# Side chains at the interface of an antibody Fv and cyclin crs1

The surface covered by this antibody Fv was a patch of helices and adjoining loops on the cyclin N-terminal domain of crs1, a meiosis-specific cyclin from Schizosaccharomyces pombe. The helices presented aliphatic side chains alongside glutamates and lysine, while the loops added tyrosine, proline and serine. All structures and binding effects described here came from computational prediction, with no measurement at the bench.

Target sequence: IIEQEKKGLTKISPSILNQNIAYKEKRQQLFSVLYEETVGYVSMDTLCIAISLLDRCFTVKPTIPTTSFKIYAIGCLFIAFKLTSDYSVAKKSFCENLAPSLSTKNLEKYEKIVLALLNFDIY

Starting Fv: VH: EVQLVQSGAEVKKPGSSVKVSCKASGGFFNVLAISWVRQAPGQGLEWMGVIRTVRGTTNYAQKFQGRVTITADESTSTAYMELSSLRSEDTAVYYCARLSLFFGEFDYWGQGTLVTVSS VL: NFMLTQPHSVSESPGKTVTISCTRSSGSITSSPVQWYQQRPGSAPTTVIYENIQRFSGVPDRFSGSIDSSSNSASLTISGLKTEDEADYYCQSYDSSTGSWVFGGGTKLTVL

Co-folded model of the target and the binder:
């Protein structure tokens, strides 16, 4: 039930997937890598919210280039993590564990890109 | 935070084997991929292989296929690299490094282990 | 599979700008992201640039990366050179055809 609810939250209409063929082809792999990299410190609920936000980004802007897929994915995951966790602790833990290569500045930049695209409608 | 601590320097005779350990602390060993990279004196970095901890799957550089074995022990958060049939040209510093599967880059490195092969 | 070719050495004066090239021998440089590592004598490498152009956490913005599709190469540019930048620099990419991580031959940067 929970797994079906989480997958249902991440479903995207077929017509939207057809508007960005690269996303349609890469979505499952991108999700799989995100899950693998976050097992142990990001809940499945958080991950499902992140994927739902990512799908909405492609709904709003179907022209997102392949080179930006990771930027949007990280931004969506960070937003979802903050929605489901204590923000002050979550930000440091996220940076240290998921991708130590990310600076706080870059992470906030990616978040801002997603929030602006979604017009702050993330609830 | 993740730290990678390797075993100490070794002196080996030609034809023998060496096994270097790499202990991860402060993070998720089973989420990570661990690579081994070596550097001969005065030379560049050379990728040897990787283990992906989810299924314990390995991939080795063609040059080392048949001589290298990379393993991991999740209970101790430790990866191992064993190189057999040692030759003098295997004298090098051996590094373990965490591979970010998402970015495809080596984001944490061990301190390195000098292996000297001398007759 | 492919090779990544770097100049053996480069040198430049403090305050100046240096660019280190990384040329891919076959297939497109854009097929996989390029990383750059700095290695000081006696130390393990550390990441400077990942994903072609992104600075690793804590790296000063005088370090920048770029990709040039026409020359099939990546570049690391260091402006405002400091003596502390003296190190070996390696580019790295992924070869999906063999599942291998490929390093460039390395460039020794001397700051005079």
């Amino acid at each position: 039930i929970i797994e079906q609810e989480k997958k249902g939250l991440t479903k995207i209409s077929p017509s939207i997937l057809n508007q960005n063929i690269a996303y349609k082809e890469k979505r499952q792999q991108l999700f799989s890598v995100l899950y693998e990299e976050t097992v142990g410190y990001v809940s499945m609920d958080t991950l499902c919210i992140a994927i739902s936000l990512l799908d909405r980004c492609f709904t709003v802007k179907p022209t997102i280039p392949t080179t930006s897929f990771k930027i949007y994915a990280i931004g969506c995951l960070f937003i979802a993590f903050k929605l489901t966790s204590d923000y002050s602790v979550a930000k440091k833990s996220f940076c240290e564990n998921l991708a130590p290569s990310l600076s706080t500045k870059n992470l906030e930049k990616y978040e801002k890109i997603v929030l602006a695209l979604l017009n702050f409608d993330i609830y | 935070e993740v730290q990678l601590v390797q075993s100490g320097a070794e002196v080996k005779k030609p034809g023998s084997s060496v096994k270097v350990s790499c202990k991860a602390s402060g993070g998720f060993f089973n989420v990570l991929a661990i690579s081994w990279v070596r550097q001969a004196p005065g030379q560049g970095l050379e990728w040897m292989g990787v283990i992906r901890t989810v299924r314990g799957t390995t991939n080795y550089a063609q040059k080392f296929q048949g001589r290298v074995t990379i393993t991991a022990d999740e209970s101790t958060s430790t990866a191992y690299m064993e190189l057999s049939s040692l030759r003098s040209e295997d004298t090098a510093v051996y590094y373990c490094a965490r591979l970010s599967l998402f970015f495809g880059e080596f984001d944490y490195w061990g301190q390195g282990t000098l292996v000297t092969v001398s007759s | 599979n492919f090779m990544l070719t770097q100049p053996h050495s480069v040198s430049e004066s403090p305050g100046k700008t240096v660019t280190i090239s990384c040329t891919r021998s076959s297939g497109s440089i854009t097929s996989s992201p390029v990383q750059w590592y700095q290695q000081r004598p006696g130390s393990a490498p550390t990441t400077v640039i990942y994903e072609n152009i992104q600075r690793f956490s804590g790296v000063p913005d005088r370090f920048s990366g770029s990709i040039d599709s026409s020359s099939n190469s990546a570049s690391l540019t260091i402006s405002g050179l400091k003596t502390e930048d003296e190190a070996d620099y390696y580019c790295q990419s992924y070869d999906s055809s063999t599942g291998s991580w490929v390093f460039g031959g390395g460039t020794k940067l001397t700051v005079l």

Numbering is sequential along each chain rather than by an antibody scheme. Binder residues are marked VH or VL, and unmarked residues belong to crs1.

In the starting model, VH F102 of CDR-H3 lay against L30, V33, L34, K70 and I74, with VH F103 beside it on I74. VH F28 rested on Y41, VL E51 formed a salt bridge with K70, and VL Y50 and VL F56 covered the loop around S101. Each variant was built from and compared with the incumbent, the best design up to that point.

## VH F103->T / VH D107->V

With VH F103->T / VH D107->V, both in CDR-H3, the modelled interface deteriorated. The phenylalanine had covered I74 and the aspartate had leaned on P100. The variant could not be placed reliably, so its contacts were unknown, although lost packing at either site was plausible. The starting design remained the incumbent.

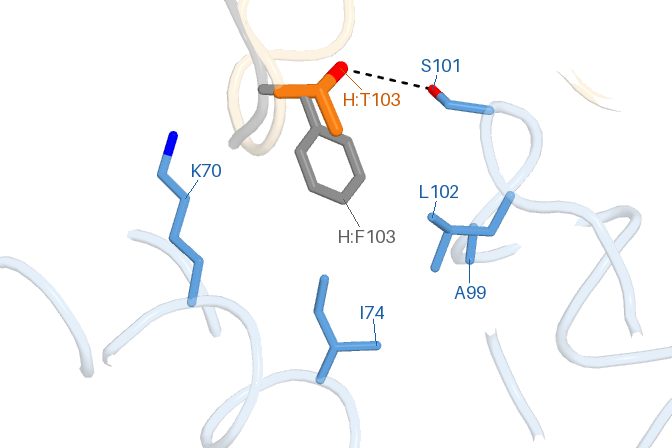
VH F103->T is shown with the old side chain in gray, the new one in orange, and crs1 residues including K70, I74 and L102 in blue. These views use one predicted model apiece and draw its polar contacts as dashes; the discussion ignores those that don't recur across predictions.

## VH V31->S / VH F103->W

Predicted affinity increased greatly with VH V31->S / VH F103->W. In CDR-H1, the valine had only grazed E36, E37 and V39, whereas serine settled against E37. The tryptophan kept the phenylalanine's contact with I74, extended to K70 and L102, and hydrogen-bonded to the L98 backbone.

An indole offers both a broader face and an NH donor, which probably suited this nonpolar site with its available carbonyl. The comparison could not divide the credit, and both changes were carried forward.

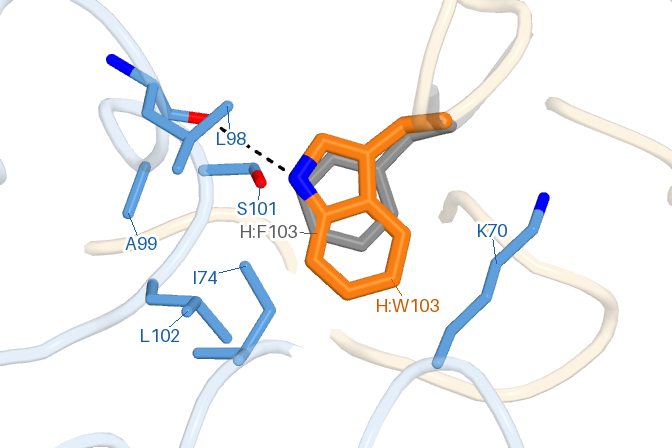
VH F103->W is shown among crs1 K70, I74, L98 and L102.

## VH S31->V / VH F102->L

The pair VH S31->V / VH F102->L decreased predicted affinity sharply and was discarded. The restored valine touched E37, T38 and V39. Leucine retained the backbone hydrogen bonds to E37 and K70 and the packing on L34, K70 and I74, but fell short of L30 and V33. VL E51 also stopped packing against K70. Poorer filling of the hydrophobic patch seemed a likely cause, though the valine may have contributed.

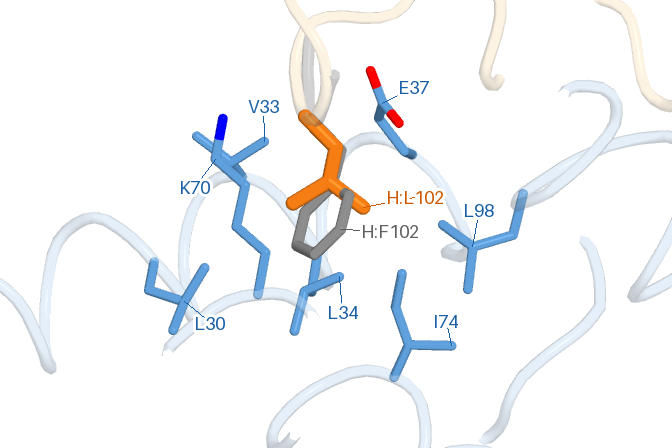
VH F102->L is shown with crs1 L30, V33, L34, K70 and I74.

## VH S31->N / VH T53->V

After VH S31->N / VH T53->V, predicted affinity was essentially unchanged. Where serine had rested on E37, asparagine spread across E37, T38 and V39 and hydrogen-bonded to the backbones of E37 and V39. VH position 53, in CDR-H2, made no lasting contact with either side chain.

Elsewhere, VH F28 gained packing, but VH D107 and VL F56 left P100, and VH F102 lost its backbone bond to E37. Gains and losses may have cancelled, and the incumbent stayed.

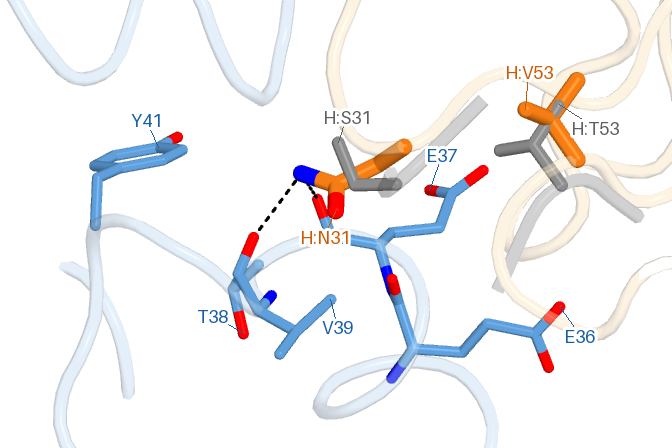
VH S31->N / VH T53->V is shown with crs1 E36, E37, T38, V39 and Y41.

## VH S31->L / VL Y50->L

VH S31->L / VL Y50->L made the modelled interface deteriorate severely, and neither change was kept. The serine had sat against E37 and the framework tyrosine against S101. No trustworthy arrangement emerged for the variant. Replacing hydroxyl-bearing residues with leucine beside polar partners could have been costly, but there were no new contacts to confirm it.

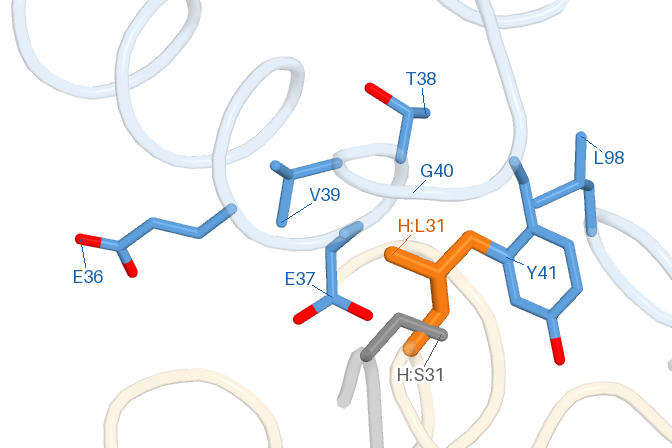
VH S31->L is shown beside the crs1 stretch from E36 to Y41.

## VH R55->L / VL G99->Q

With VH R55->L / VL G99->Q, the modelled interface improved, and this variant became the incumbent. The CDR-H2 arginine had found no stable partner on crs1, while leucine packed against E36, presumably using the methylene groups that give glutamate some nonpolar surface. VL position 99, in CDR-L3, had no persistent contact before or after. The contacts therefore pointed toward the leucine, without excluding an indirect effect of the glutamine.

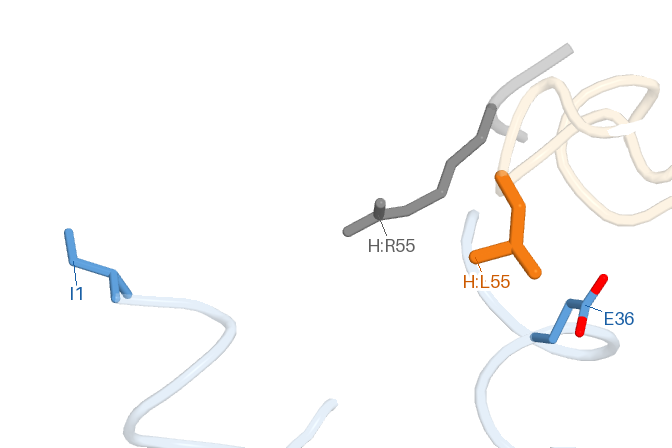
VH R55->L is shown with crs1 I1 and E36.

## VH F28->L / VH W103->M

A large decrease in predicted affinity followed VH F28->L / VH W103->M, so the incumbent stood. The CDR-H1 phenylalanine had lain over G40 and Y41, and the tryptophan over K70, I74 and L102. With both rings gone, the Fv had no dependable placement. Loss of broad, rigid packing surfaces was a reasonable explanation, though neither site could be singled out.

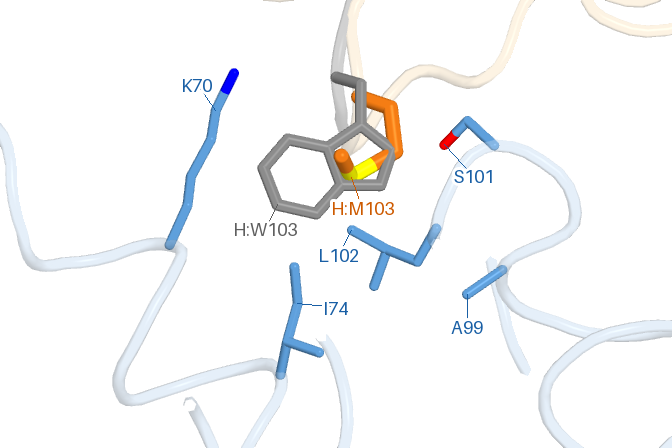
VH W103->M is shown near crs1 K70, I74, S101 and L102.

## VH W103->L

On its own, VH W103->L decreased predicted affinity greatly. Leucine merely brushed K70, I74, A99 and S101, where tryptophan had packed against K70, I74 and L102. The effect spread, as VH F28 shifted from Y41 to V39, VH V54 left V39, and VH L101 left E36.

This single change showed that hydrophobicity alone was insufficient here in the model. The size and flat shape of the indole probably helped seat the neighbouring loops, and tryptophan was retained.

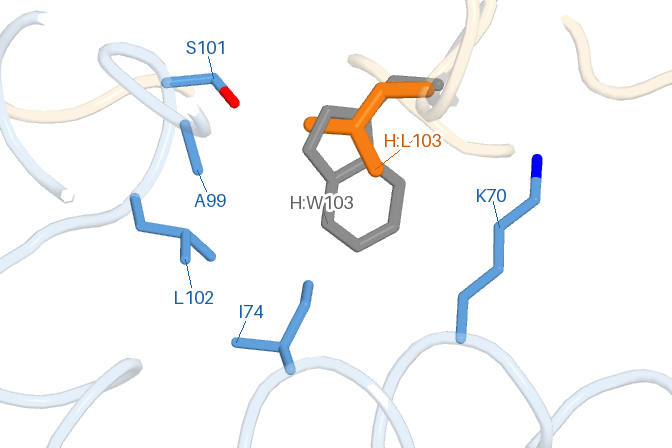
VH W103->L is shown with crs1 K70, I74, A99, S101 and L102.

## VH F28->M

VH F28->M left the modelled interface about as good as before. Methionine covered G40 and Y41 just as phenylalanine had, suggesting that a flexible nonpolar chain could stand in for a ring against this loop. With no clear gain, the incumbent kept its phenylalanine.

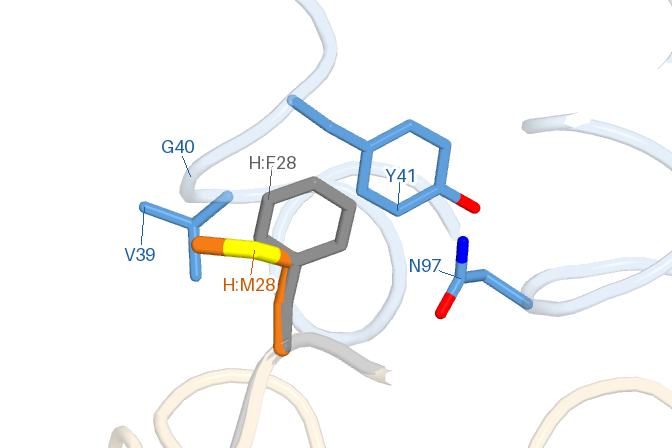
VH F28->M is shown beside crs1 V39, G40, Y41 and N97.

## VH S31->N / VH L55->R

For VH S31->N / VH L55->R, predicted affinity decreased steeply, and the variant was dropped. Asparagine replaced the serine's packing on E37 with hydrogen bonds to the E37 and V39 backbones. Arginine gave up the leucine's contact with E36, and VH V54 and VH L101 also came away from that glutamate.

Since asparagine had been tolerated earlier, the arginine was the likelier cause. That tolerance was seen in a different background, however, so the combination may also have mattered.

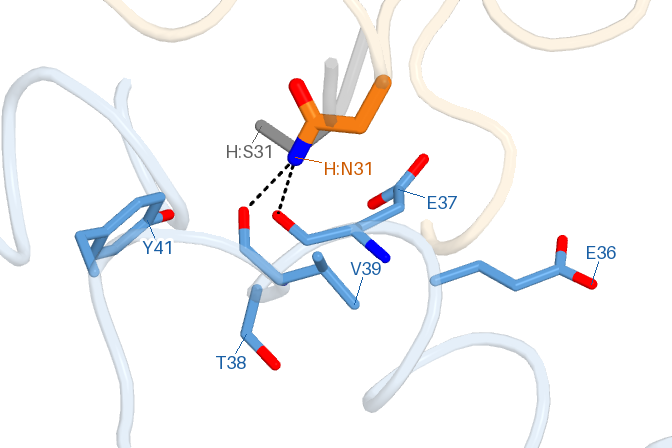
VH S31->N is shown with crs1 E36, E37, T38, V39 and Y41.

## VH V54->A / VH F102->L

Under VH V54->A / VH F102->L, the modelled interface deteriorated greatly, leaving the incumbent in place. The CDR-H2 valine had touched E36 and V39, while the phenylalanine had spanned L30, V33, L34, K70, A73 and I74. The variant's position on crs1 was too uncertain for contacts to be read. Both changes removed nonpolar bulk, and the result agreed with the earlier variant containing VH L102.

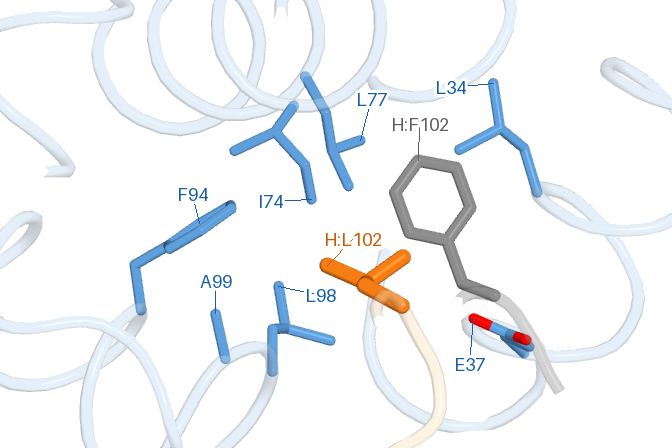
VH F102->L is shown among crs1 L34, E37, I74, L77, F94 and L98.

## VH L101->V / VL Y50->T

Combining VH L101->V / VL Y50->T decreased predicted affinity, and neither was adopted. In CDR-H3, valine preserved the backbone hydrogen bond to E37 but packed against V33 instead of E36 and E37. Threonine lost the tyrosine's contact with S101. VH R52 gained packing on E36, but VH S31 left E37, VH R98 lost its bond to the N97 backbone, and VH D107 left P100. The shorter side chains may have lacked the reach to hold both sides of the site.

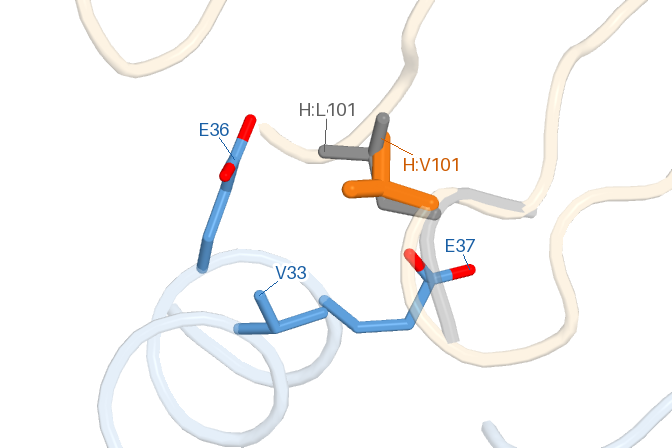
VH L101->V is shown with crs1 V33, E36 and E37.

## VH E105->L

The CDR-H3 change VH E105->L increased predicted affinity slightly and was carried forward. Glutamate had only skimmed S101 in the incumbent, leucine made no consistent contact, and VH V54 lost its packing on V39. The contacts did not explain this small gain.

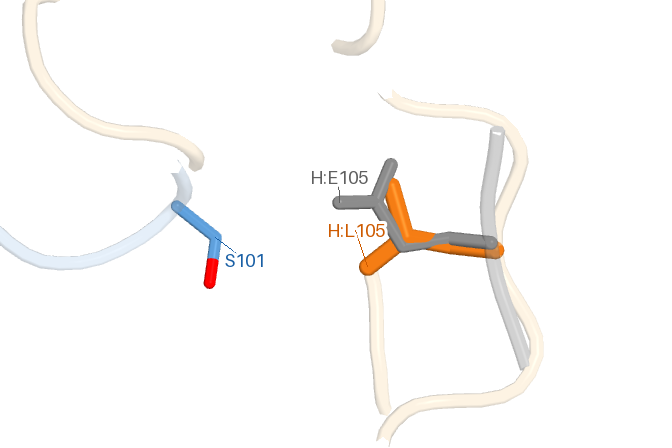
VH E105->L is shown with crs1 S101.

## VH F102->I / VH W103->Q

With VH F102->I / VH W103->Q, the modelled interface deteriorated drastically, and the incumbent was retained. Together the aromatic residues had covered the nonpolar surface from L30 and V33 across I74 to L102, with tryptophan also bonding to the L98 backbone. The variant yielded no convincing binding geometry. A branched aliphatic residue and a polar amide probably could not replace that coverage.

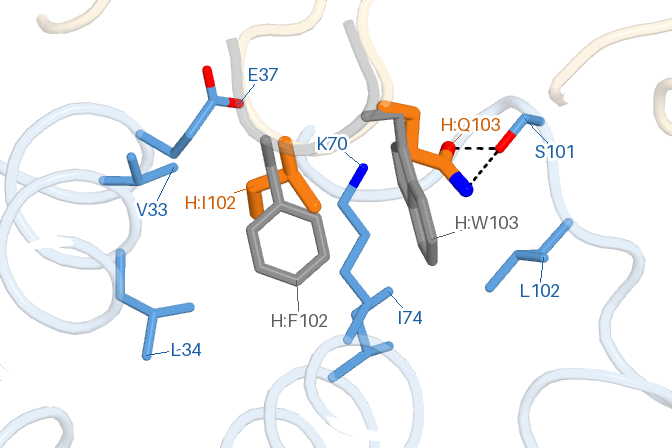
VH F102->I / VH W103->Q is shown with crs1 V33, L34, E37, K70, I74 and L102.

## The resulting Fv

The best design overall carried VH V31->S / VH R55->L / VH F103->W / VH E105->L / VL G99->Q. Its predicted affinity was far above that of the start, although confidence in the modelled interface was only moderate.

Final Fv: VH: EVQLVQSGAEVKKPGSSVKVSCKASGGFFNSLAISWVRQAPGQGLEWMGVIRTVLGTTNYAQKFQGRVTITADESTSTAYMELSSLRSEDTAVYYCARLSLFWGLFDYWGQGTLVTVSS VL: NFMLTQPHSVSESPGKTVTISCTRSSGSITSSPVQWYQQRPGSAPTTVIYENIQRFSGVPDRFSGSIDSSSNSASLTISGLKTEDEADYYCQSYDSSTQSWVFGGGTKLTVL

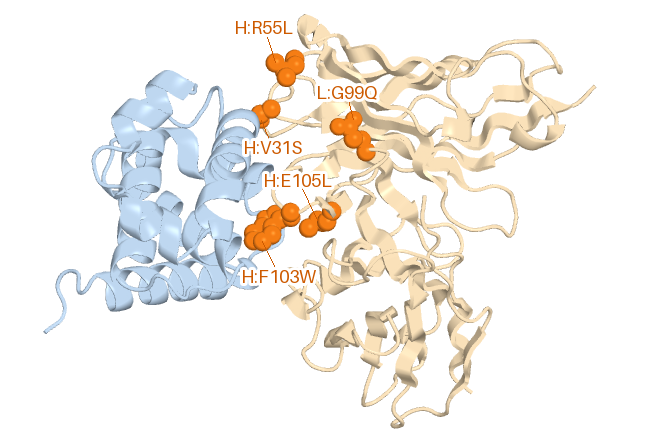
The whole final complex is shown with crs1 in pale blue, the Fv in pale orange, and side chains that differ from the start as orange spheres.

## What crs1 wants from a binder

The predictions favored adjacent aromatic residues in CDR-H3: VH F102 on the aliphatic patch around L30, V33, L34 and I74, and VH W103 across K70, I74 and L102, bonded to the L98 backbone. The evidence was firmest for tryptophan, since the phenylalanine was never changed alone.

Around E36 and E37, the favored residues were VH L101, a small polar side chain at VH position 31, and leucine over arginine at VH position 55. These preferences all came from paired changes, and the VH L55 contact was not evident in the final model. Charge pairing there came from VH R52 with E36 and VH R98 with E37, while VL E51 paired with K70; none of these was varied. VL Y50, VL F56, VH D107 and VH Y108 covered the loop at P100 and S101, and VH position 28 accepted phenylalanine or methionine against G40 and Y41.

The predictions argued against shrinking either CDR-H3 aromatic and, less directly, against shortening VL Y50 or VH L101 or putting an aliphatic residue at VH position 31. They favored keeping the nonpolar surface well covered, and gave no sign that an extra hydrogen bond or an unpaired positive charge could make up for lost packing.